# Reading a nanobody interface on a Mob1/phocein protein

The target is a Mob1/phocein family protein from the Strongyloidea nematodes, and the sequence used may be just one domain of it. The site combines a helical surface with neighbouring loops. The binder is a nanobody with three variable loops, CDR1, CDR2 and CDR3.

Target sequence: MYGVIAEVCTKQSCPTMSGGSKYEYLWQDGAEYKKPTRVAAPDYMMLLMDWIEVRINDENIFPTSTNVPFPKDFRQICKKILTRLFRVFVHVYIHHFDRLVDIGAVCFVP

Starting nanobody: EVQLVESGGGLVQAGDSLRLSCTASGRTDSIVAMAWFRQAPGKEREFVSVIYLFDGDSDYADSVRGRFSISADSAKNTVYLQMNSLKPEDTAVYYCAVLEPSGSSTAFGEDLFKHWGQGTQVTVSS

Predicted starting complex, target first:
């Protein structure tokens, strides 16, 4: 899905990470983006996937040993990951719906 | 047109807590996020925290992460900043600001926020 959407979701077509005319999301990660930063939607998606990957691979969040407990804030971390991932689905659904129909990810219903 | 009114500032001692509030009025239907910035004497205005009103997600500057907590009451168009374990370094004027959707311009930090409150003074003594 991500690679197929990249053909239509570009810096030119989607210069902000938005959901329709009412919602916009700024990127911030405490590293290269210490301040809230406006980025194009494809850049936001790439940054987010890297951010998620770092967290999924962090043994202090997702332990690889059955003897190591999850952190106290595990649910909050998971909620933040899912909340931010949902932004990607909202953007794609609102702004790239025709592409979703073309690849068979959704049914077109009159 | 959006108007922002901050409250809750004051003089406290190190280790104390304060809760700031900011109420938005006027044309609030286009507000995407509300944020807190602060400006210490002789320094530039710096980002403190943001909350996105649609999904409740929030973020913080590293200097306040773990000590400050941002929340919103959408029924009252009000955002709160709970400031715990205050330090003298937190002394500043705290400003509420709003993010509205805008065109394709690239910007960051305070330049992204169009409407600002008048600020509320927080002073933390040793």
């Amino acid at each position: 899905m991500y690679g197929v959407i990249a053909e239509v979701c570009t810096k030119q077509s989607c210069p902000t990470m938005s959901g329709g005319s009412k919602y916009e999301y700024l990127w911030q990660d405490g590293a290269e983006y210490k301040k809230p930063t406006r980025v194009a939607a494809p850049d936001y998606m790439m940054l987010l996937m890297d951010w998620i990957e770092v967290r999924i691979n962090d043994e202090n969040i997702f332990p690889t040993s059955t003897n190591v407990p999850f952190p106290k804030d595990f649910r909050q971390i998971c909620k933040k990951i899912l909340t931010r991932l949902f932004r990607v689905f909202v953007h794609v659904y609102i702004h790239h719906f025709d592409r979703l129909v073309d690849i068979g990810a959704v049914c077109f219903v009159p | 047109e959006v108007q922002l009114v901050e409250s809750g500032g004051g003089l406290v001692q190190a280790g104390d807590s304060l809760r700031l509030s900011c109420t938005a009025s006027g044309r609030t239907d286009s507000i995407v996020a509300m944020a807190w910035f602060r400006q210490a004497p002789g320094k530039e205005r710096e980002f403190v925290s943001v909350i996105y009103l649609f999904d409740g997600d929030s973020d913080y500057a590293d200097s306040v992460r773990g000590r400050f907590s941002i929340s919103a009451d959408s029924a009252k168009n009000t955002v709160y900043l709970q400031m715990n374990s205050l330090k003298p370094e937190d002394t500043a004027v705290y400003y509420c600001a709003v993010l509205e959707p805008s065109g394709s311009s690239t910007a960051f930090g305070e330049d992204l926020f169009k409407h600002w409150g008048q600020g509320t003074q927080v002073t933390v003594s040793s």

Numbering runs sequentially along each chain and follows no antibody scheme. Every substitution is made in the nanobody, and each variant is compared with the parent, the best design so far. All structures and binding effects here are computed, not measured.

## 1. V32I, F54R and S105R

Do V32I, F54R and S105R add up to a gain, a loss or a wash? A large predicted loss.

In the parent, Val32 of CDR1 rests against the target's Tyr23 and Glu24, and Phe54 of CDR2 also meets Tyr23. Ser105 of CDR3 only grazes the target's Arg38. The variant cannot be placed reliably. Added positive charge may suit this arginine-rich site poorly, but no single substitution can be blamed.

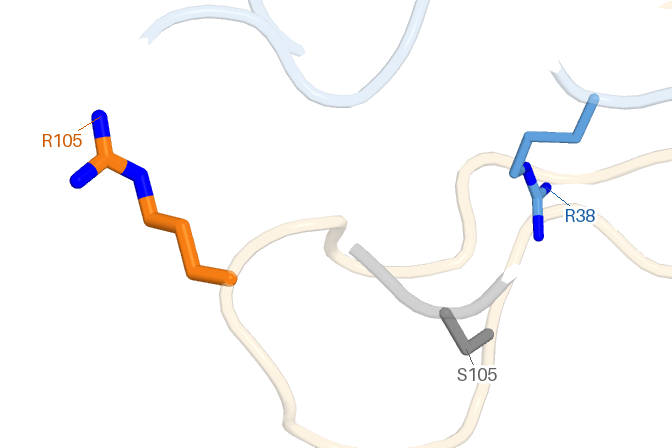
S105R near the target's Arg38, overlaid on the parent's pose, with the old side chain gray, the new one orange and target residues blue. The close-ups each come from a single predicted structure, whose polar contacts are dashed; the description keeps to bonds found in a majority of the models.

## 2. Y52I, S105G and G109D

Would Y52I, S105G and G109D be a step backward? Yes, predicted binding worsens sharply.

Tyr52 of CDR2 lies against the target's Tyr25 and hydrogen-bonds to its Leu26 backbone. In CDR3, Gly109 bonds backbone to backbone with the target's Pro36, while Ser105 is peripheral. No dependable pose emerges. Isoleucine lacks tyrosine's ring and hydroxyl, and aspartate restricts a backbone more than glycine, so either could contribute.

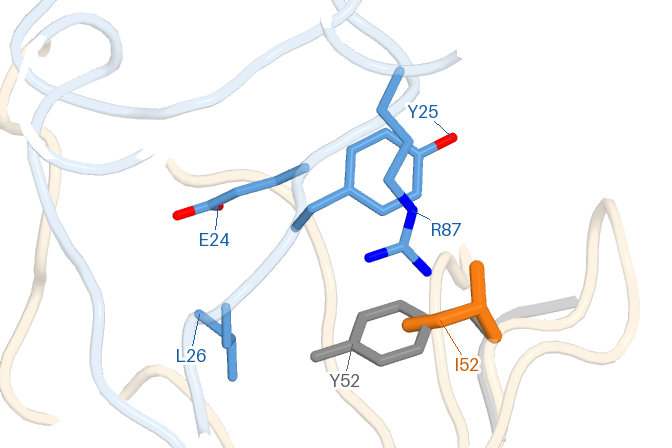
Y52I overlaid on the parent's pose, with the target's Glu24, Tyr25, Leu26 and Arg87.

## 3. D55I

Would D55I hurt the nanobody's grip? Yes, it is predicted to weaken it greatly.

Asp55 of CDR2 touches Thr83 and forms a salt bridge with Arg87, both on the target's helical surface. With isoleucine, the model finds no convincing complex. The likely reason is that a hydrocarbon side chain leaves the arginine without its negative partner.

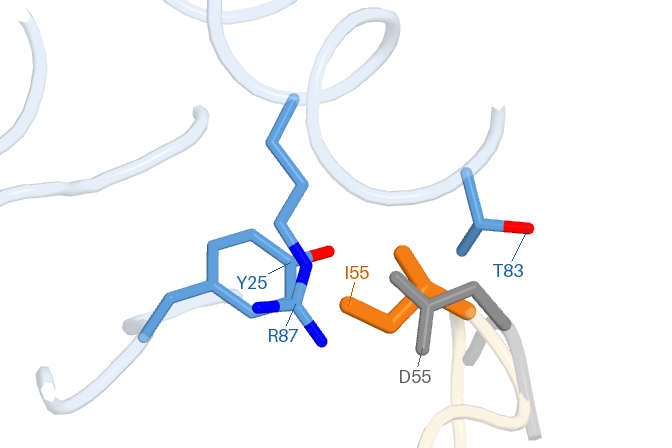
D55I overlaid on the parent's pose, beside the target's Tyr25, Thr83 and Arg87.

## 4. L99F

Is binding preserved, improved or reduced following L99F? In the prediction, it is greatly reduced.

Leu99 of CDR3 makes a hydrophobic contact with the target's Leu26. Phenylalanine is hydrophobic too, yet the variant has no trustworthy pose. Shape probably matters here, and a broad, rigid ring may not fit where leucine does.

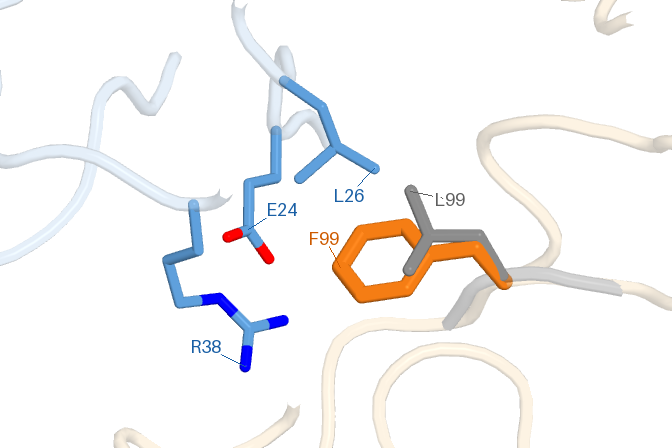
L99F overlaid on the parent's pose, among the target's Glu24, Leu26 and Arg38.

## 5. Y52L, D59Q and E100W

Is complex formation favoured or disfavoured by Y52L, D59Q and E100W? The model strongly disfavours it.

Leucine removes the ring that Tyr52 sets against the target's Tyr25. Asp59 of CDR2 meets the target's Gln28 and pairs with its Arg84, a salt bridge that neutral glutamine cannot form. Glu100 of CDR3 only brushes the target's Glu24 and Arg38. The variant's placement is uncertain, and the effects cannot be separated.

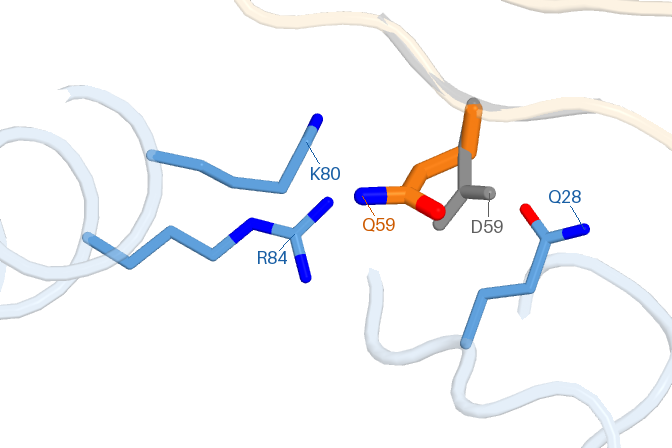
D59Q overlaid on the parent's pose, with the target's Gln28, Lys80 and Arg84.

## 6. V32A

Is V32A a gain, a loss or a wash? A predicted gain.

Alanine in CDR1 touches the same target residues as valine, Tyr23 and Glu24, so the contacts do not explain the improvement. A smaller side chain may let the loop settle more comfortably, which would fit the poor result of the variant containing Ile32. V32A is carried forward in the new parent.

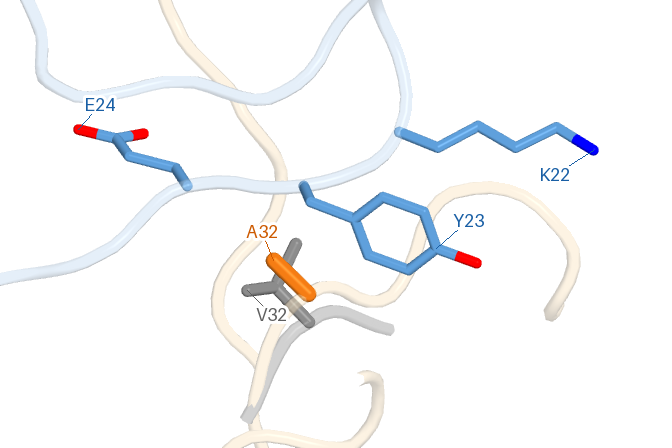
V32A beside the target's Lys22, Tyr23 and Glu24.

## 7. A32M, F54E and G103W

Would A32M, F54E and G103W set the binder back? Yes, computed binding is much worse.

Met32 still meets the target's Tyr23 and Glu24. Glu54 keeps the contact with Tyr23 and adds a hydrogen bond to the target's Tyr25. In CDR3, Gly103 skims the target's Pro15 and Thr16, whereas tryptophan finds no lasting partner. These contacts hardly explain so large a loss, though renewed bulk at position 32 is one suspect.

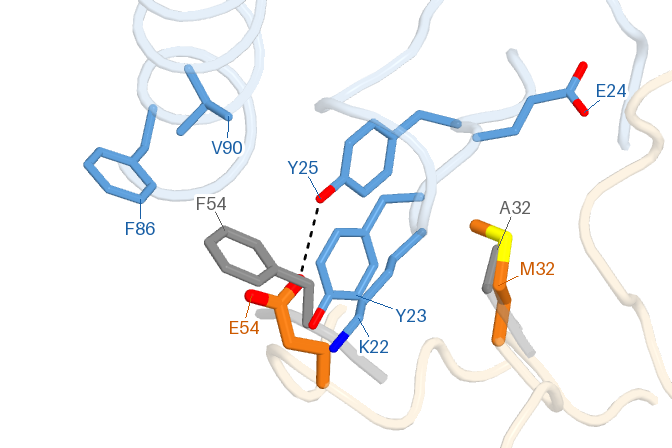
A32M and F54E, with the target's Tyr23, Glu24, Tyr25, Phe86 and Val90.

## 8. D57E, L99N and G109L

Would D57E, L99N and G109L loosen the binder's hold? Yes, the prediction is weaker binding.

Like aspartate, Glu57 in CDR2 forms salt bridges with the target's Lys80, Arg84 and Arg87. However, Asn99 gives up the contact with the target's Leu26, and Leu109 leans on its Pro36 without glycine's backbone hydrogen bond. New salt bridges join the nanobody's Asp59 and Asp62 to the target's Lys80 and Lys34, respectively. The CDR3 losses plausibly outweigh them.

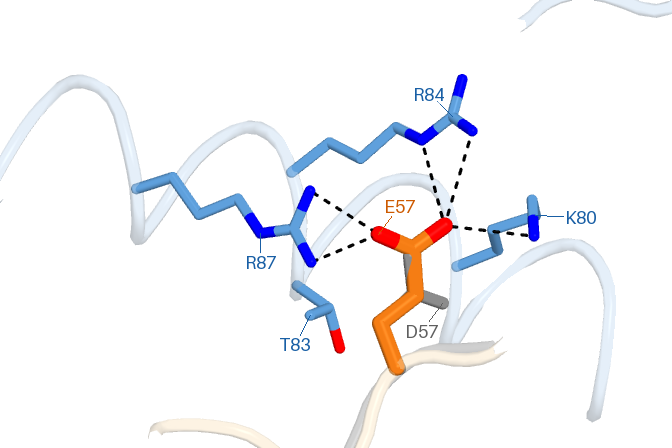
D57E facing the target's Lys80, Thr83, Arg84 and Arg87.

## 9. D57Q

Does D57Q preserve, improve or reduce binding? It reduces predicted binding severely.

Asp57 sits within the target's positive cluster of Lys80, Arg84 and Arg87, and with glutamine no reliable pose is found. Glutamine is about the size of glutamate, which keeps the salt bridges in the previous variant. That comparison points to the missing charge as the cause.

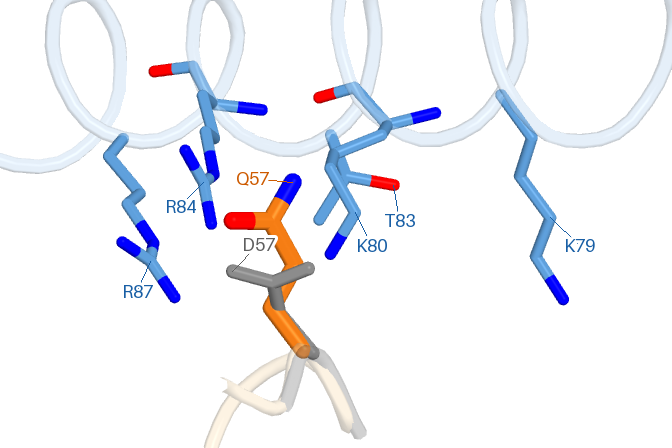
D57Q overlaid on the parent's pose, near the target's Lys80, Arg84 and Arg87.

## 10. F54R, S58T and S102G

Do F54R, S58T and S102G favour or disfavour the complex? They are predicted to disfavour it heavily.

Phe54 rests on the target's Tyr23. Ser58 of CDR2 and Ser102 of CDR3 use their backbones to hydrogen-bond to the target's Lys80 and Glu24, respectively. Such bonds could survive a side-chain change, but the variant has no credible pose. Arg54 again accompanies a large loss, perhaps through repulsion from the basic helix, though it is not tested alone.

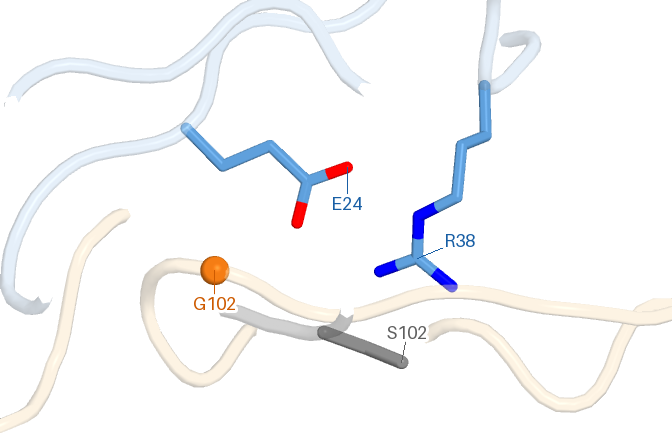
S102G overlaid on the parent's pose, with the target's Glu24 and Arg38.

## 11. D55N, E100Y and F108D

Do D55N, E100Y and F108D bring a gain, a loss or a wash? A heavy loss, by prediction.

Asparagine keeps the shape of Asp55 but lacks the charge that pairs with the target's Arg87. In CDR3, Glu100 has little contact to lose, while Phe108 lies against the target's Thr37. The model cannot settle on a complex. The neutralised Asp55 is a reasonable suspect given D55I, although the other substitutions may add to the damage.

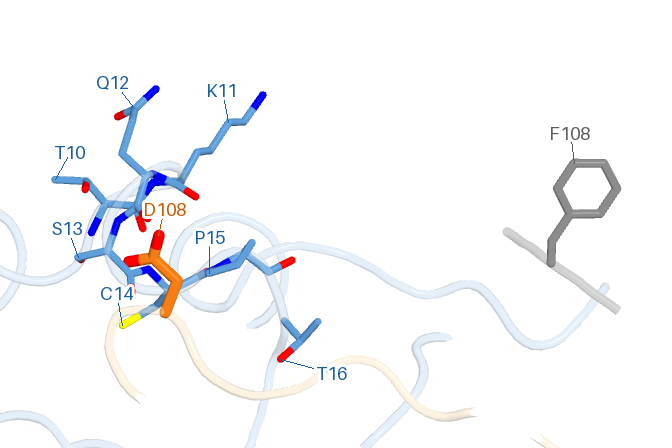
F108D overlaid on the parent's pose, with the target's stretch from Thr10 to Thr16.

## 12. S102N, A107G and F108S

Would S102N, A107G and F108S be a step backward? No, a predicted step forward.

All three lie in CDR3. Asn102 retains serine's backbone bond to the target's Glu24, and its amide adds hydrogen bonds to the target's Thr16 and Gly20 backbone. Gly107 keeps alanine's backbone bond to the target's Arg38, and Ser108 still touches its Thr37. The backbones of the nanobody's Gly103 and Ser105 now bond to Arg38 too.

Smaller residues and a longer polar side chain may together seat the loop better. The credit is shared, and all three substitutions pass into the new parent.

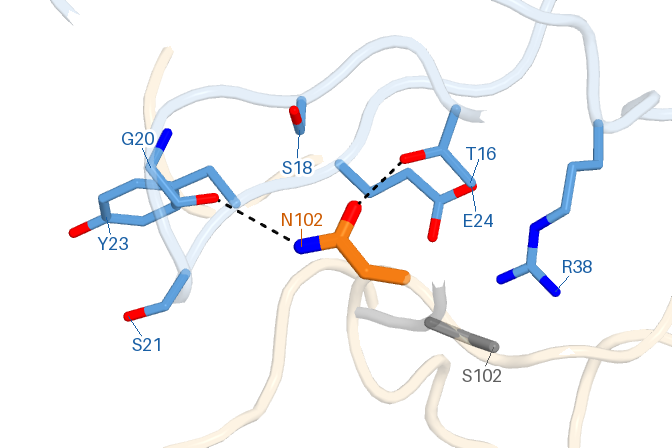
S102N among the target's Thr16, Ser18, Gly20 and Glu24.

## 13. S104Y

Would S104Y hurt the grip on the target? No, predicted binding holds steady.

Serine and tyrosine at this CDR3 position both make only glancing contact with the target's Arg38. Nearby, the nanobody's Pro101 trades the target's Tyr23 for its Ser21. The new ring probably has little to engage, and the parent stays as it is.

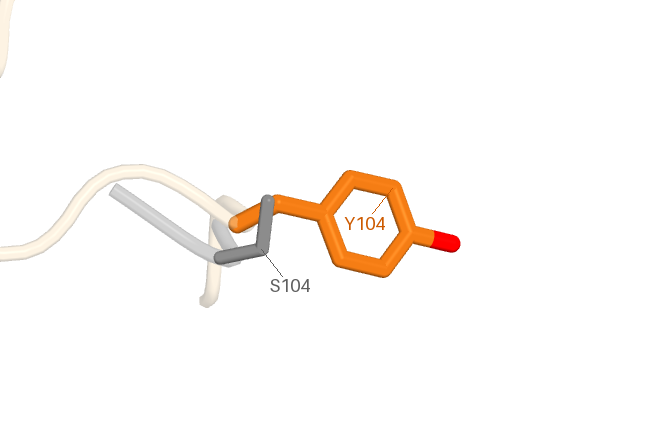
S104Y, with no target residue close enough to be drawn.

## 14. F54N, E100R and S105N

Is binding preserved, improved or reduced after F54N, E100R and S105N? It is expected to fall steeply.

In this parent, Phe54 nestles among the target's Tyr23, Tyr25, Phe86 and Val90. Ser105 bonds through its backbone to the target's Arg38, which Glu100 just brushes. No secure pose is found. An amide in a hydrophobic patch could be costly, as could a charge reversal beside Arg38.

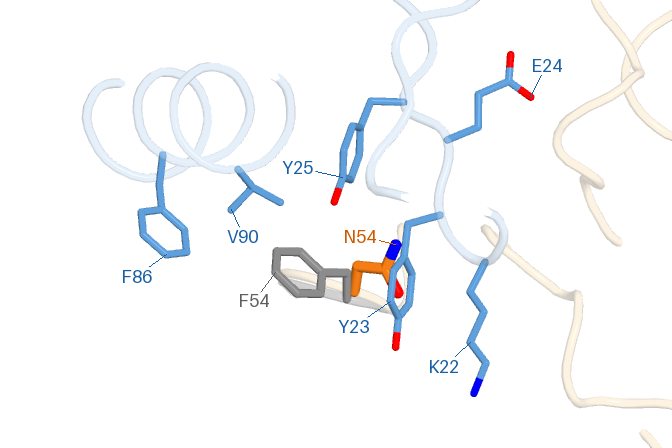
F54N overlaid on the parent's pose, with the target's Tyr23, Tyr25, Phe86 and Val90.

## 15. V50W, D59T and L99V

Is the complex favoured or disfavoured by V50W, D59T and L99V? It is strongly disfavoured in the model.

Val50 of CDR2 scarcely reaches the target's Gln28, whereas tryptophan presses against its Leu26. The shorter Val99 largely withdraws from that leucine. Thr59 turns the salt bridge with the target's Arg84 into a hydrogen bond, and the nanobody's framework Tyr60 loses its backbone bond to Gln28. The added ring apparently cannot make up for these losses.

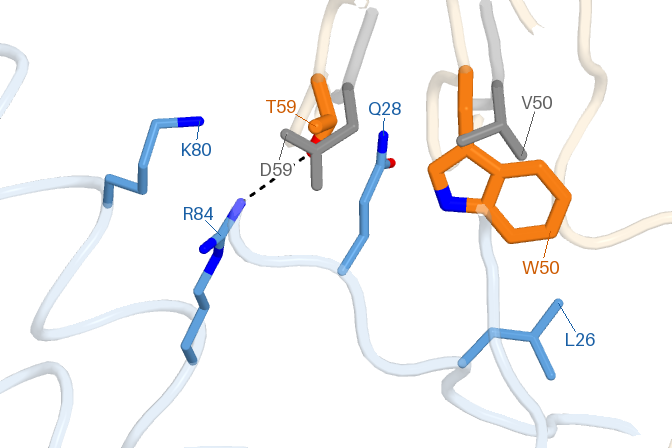
D59T and V50W, with the target's Leu26, Gln28, Lys80 and Arg84.

## 16. F54G, S104Y and D111E

Are F54G, S104Y and D111E a gain, a loss or a wash? A computed gain.

Gly54 gives up phenylalanine's hydrophobic contacts and only skims the target's Tyr23 and Tyr25. Tyr104 remains marginal, and neither aspartate nor glutamate at CDR3 position 111 holds a target contact. The nanobody's Asn102 gains a hydrogen bond to the target's Ser18, while Gly103 loses its bond to Arg38.

The contacts offer no clear explanation. Glycine might ease the CDR2 turn without burying a polar side chain, but its effect is not isolated. All three substitutions join the parent.

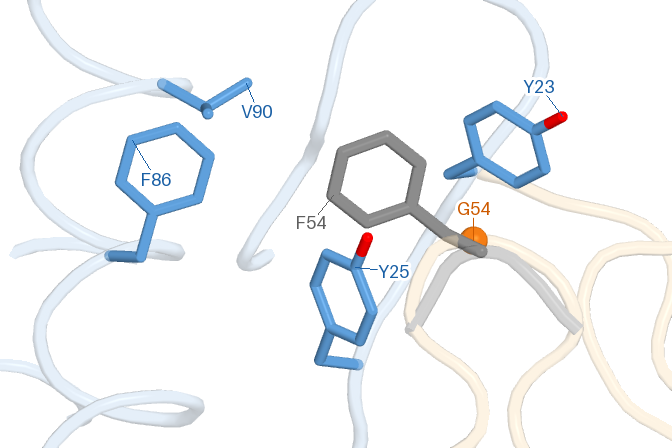
F54G near the target's Tyr23, Tyr25, Phe86 and Val90.

## 17. G103Y, G107R and S108G

Would G103Y, G107R and S108G be a step backward? No, the prediction is more like standing still.

Gly103 has only fleeting contacts, but tyrosine reaches the target's Ser18 and His95 and hydrogen-bonds to the histidine. Meanwhile, Arg107 and Gly108 let go of the target's Arg38 and Thr37. The nanobody's Asn102 swaps its side-chain bonds to the target's Thr16 and Ser18 for a backbone bond to Thr16. Gains and losses seem to cancel, and the parent is kept.

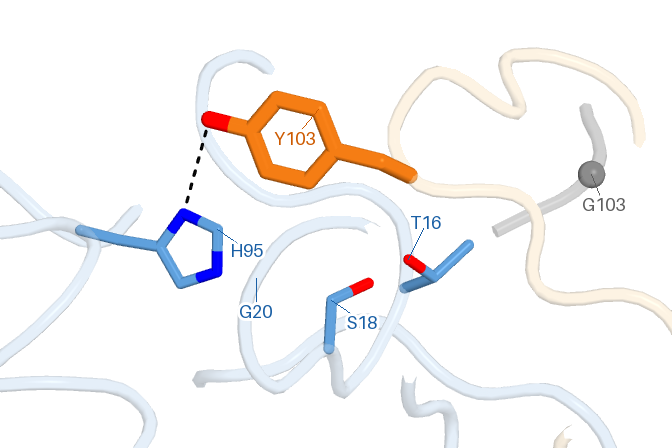
G103Y with the target's Thr16, Ser18, Gly20 and His95, the parent overlaid on the variant's pose.

## 18. G107H

Would G107H weaken the binder's grip? No, binding is expected to stay about the same.

Histidine loses the backbone hydrogen bond that Gly107 makes with the target's Arg38, and the nanobody's Phe113 slips off the target's Leu26. The rest of CDR3 presumably holds well enough without them. The substitution is not adopted.

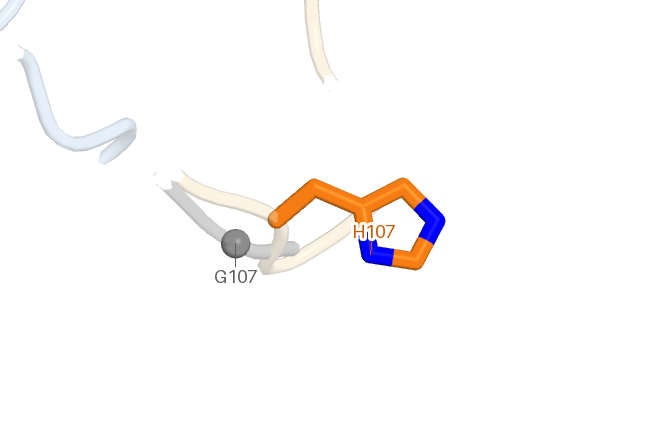
G107H, with no target residue near enough to be drawn.

## What this target wants

The best design is variant 16, which carries V32A, F54G, S102N, S104Y, A107G, F108S and D111E. It is predicted to bind far better than the starting nanobody, with a confidently modelled interface.

Final nanobody: EVQLVESGGGLVQAGDSLRLSCTASGRTDSIAAMAWFRQAPGKEREFVSVIYLGDGDSDYADSVRGRFSISADSAKNTVYLQMNSLKPEDTAVYYCAVLEPNGYSTGSGEELFKHWGQGTQVTVSS

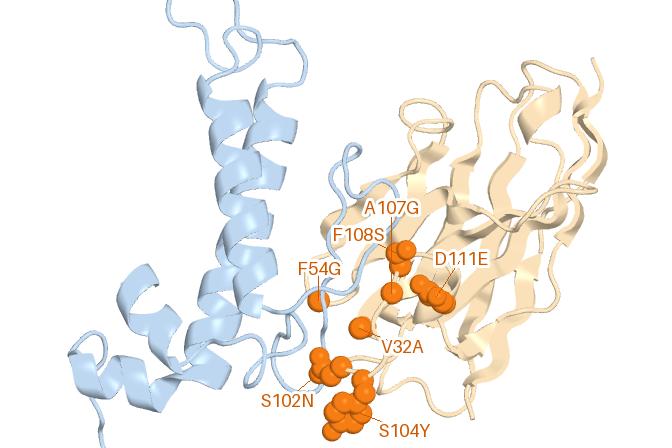
The final complex, with the target pale blue, the nanobody pale orange and the side chains that differ from the start as orange spheres.

The predictions favour an acidic CDR2 facing the target's Lys80, Arg84 and Arg87. The evidence is clearest for the nanobody's Asp55 and Asp57, where a single uncharged replacement is very costly. Asp59 probably helps too, although it changes only alongside other residues.

Around the target's Tyr25 and Leu26, they favour keeping Tyr52 and Leu99 in the nanobody, with a small alanine at position 32 against the target's Tyr23 and Glu24. Position 54 can do without a ring, since glycine appears in the best design, while its polar and charged replacements occur only in poorer variants.

In CDR3, the favoured arrangement has Asn102 hydrogen-bonding to the target's loop from Thr16 to Gly20, and Gly109 bonding to its Pro36 backbone. Positions 104 and 107 tolerate larger side chains without predicted benefit.

The predictions argue against neutralising the CDR2 aspartates or putting phenylalanine at position 99 and, less firmly, against bulk at position 32. They also caution against choosing a design for its added contacts alone, since several variants gain some and fare no better.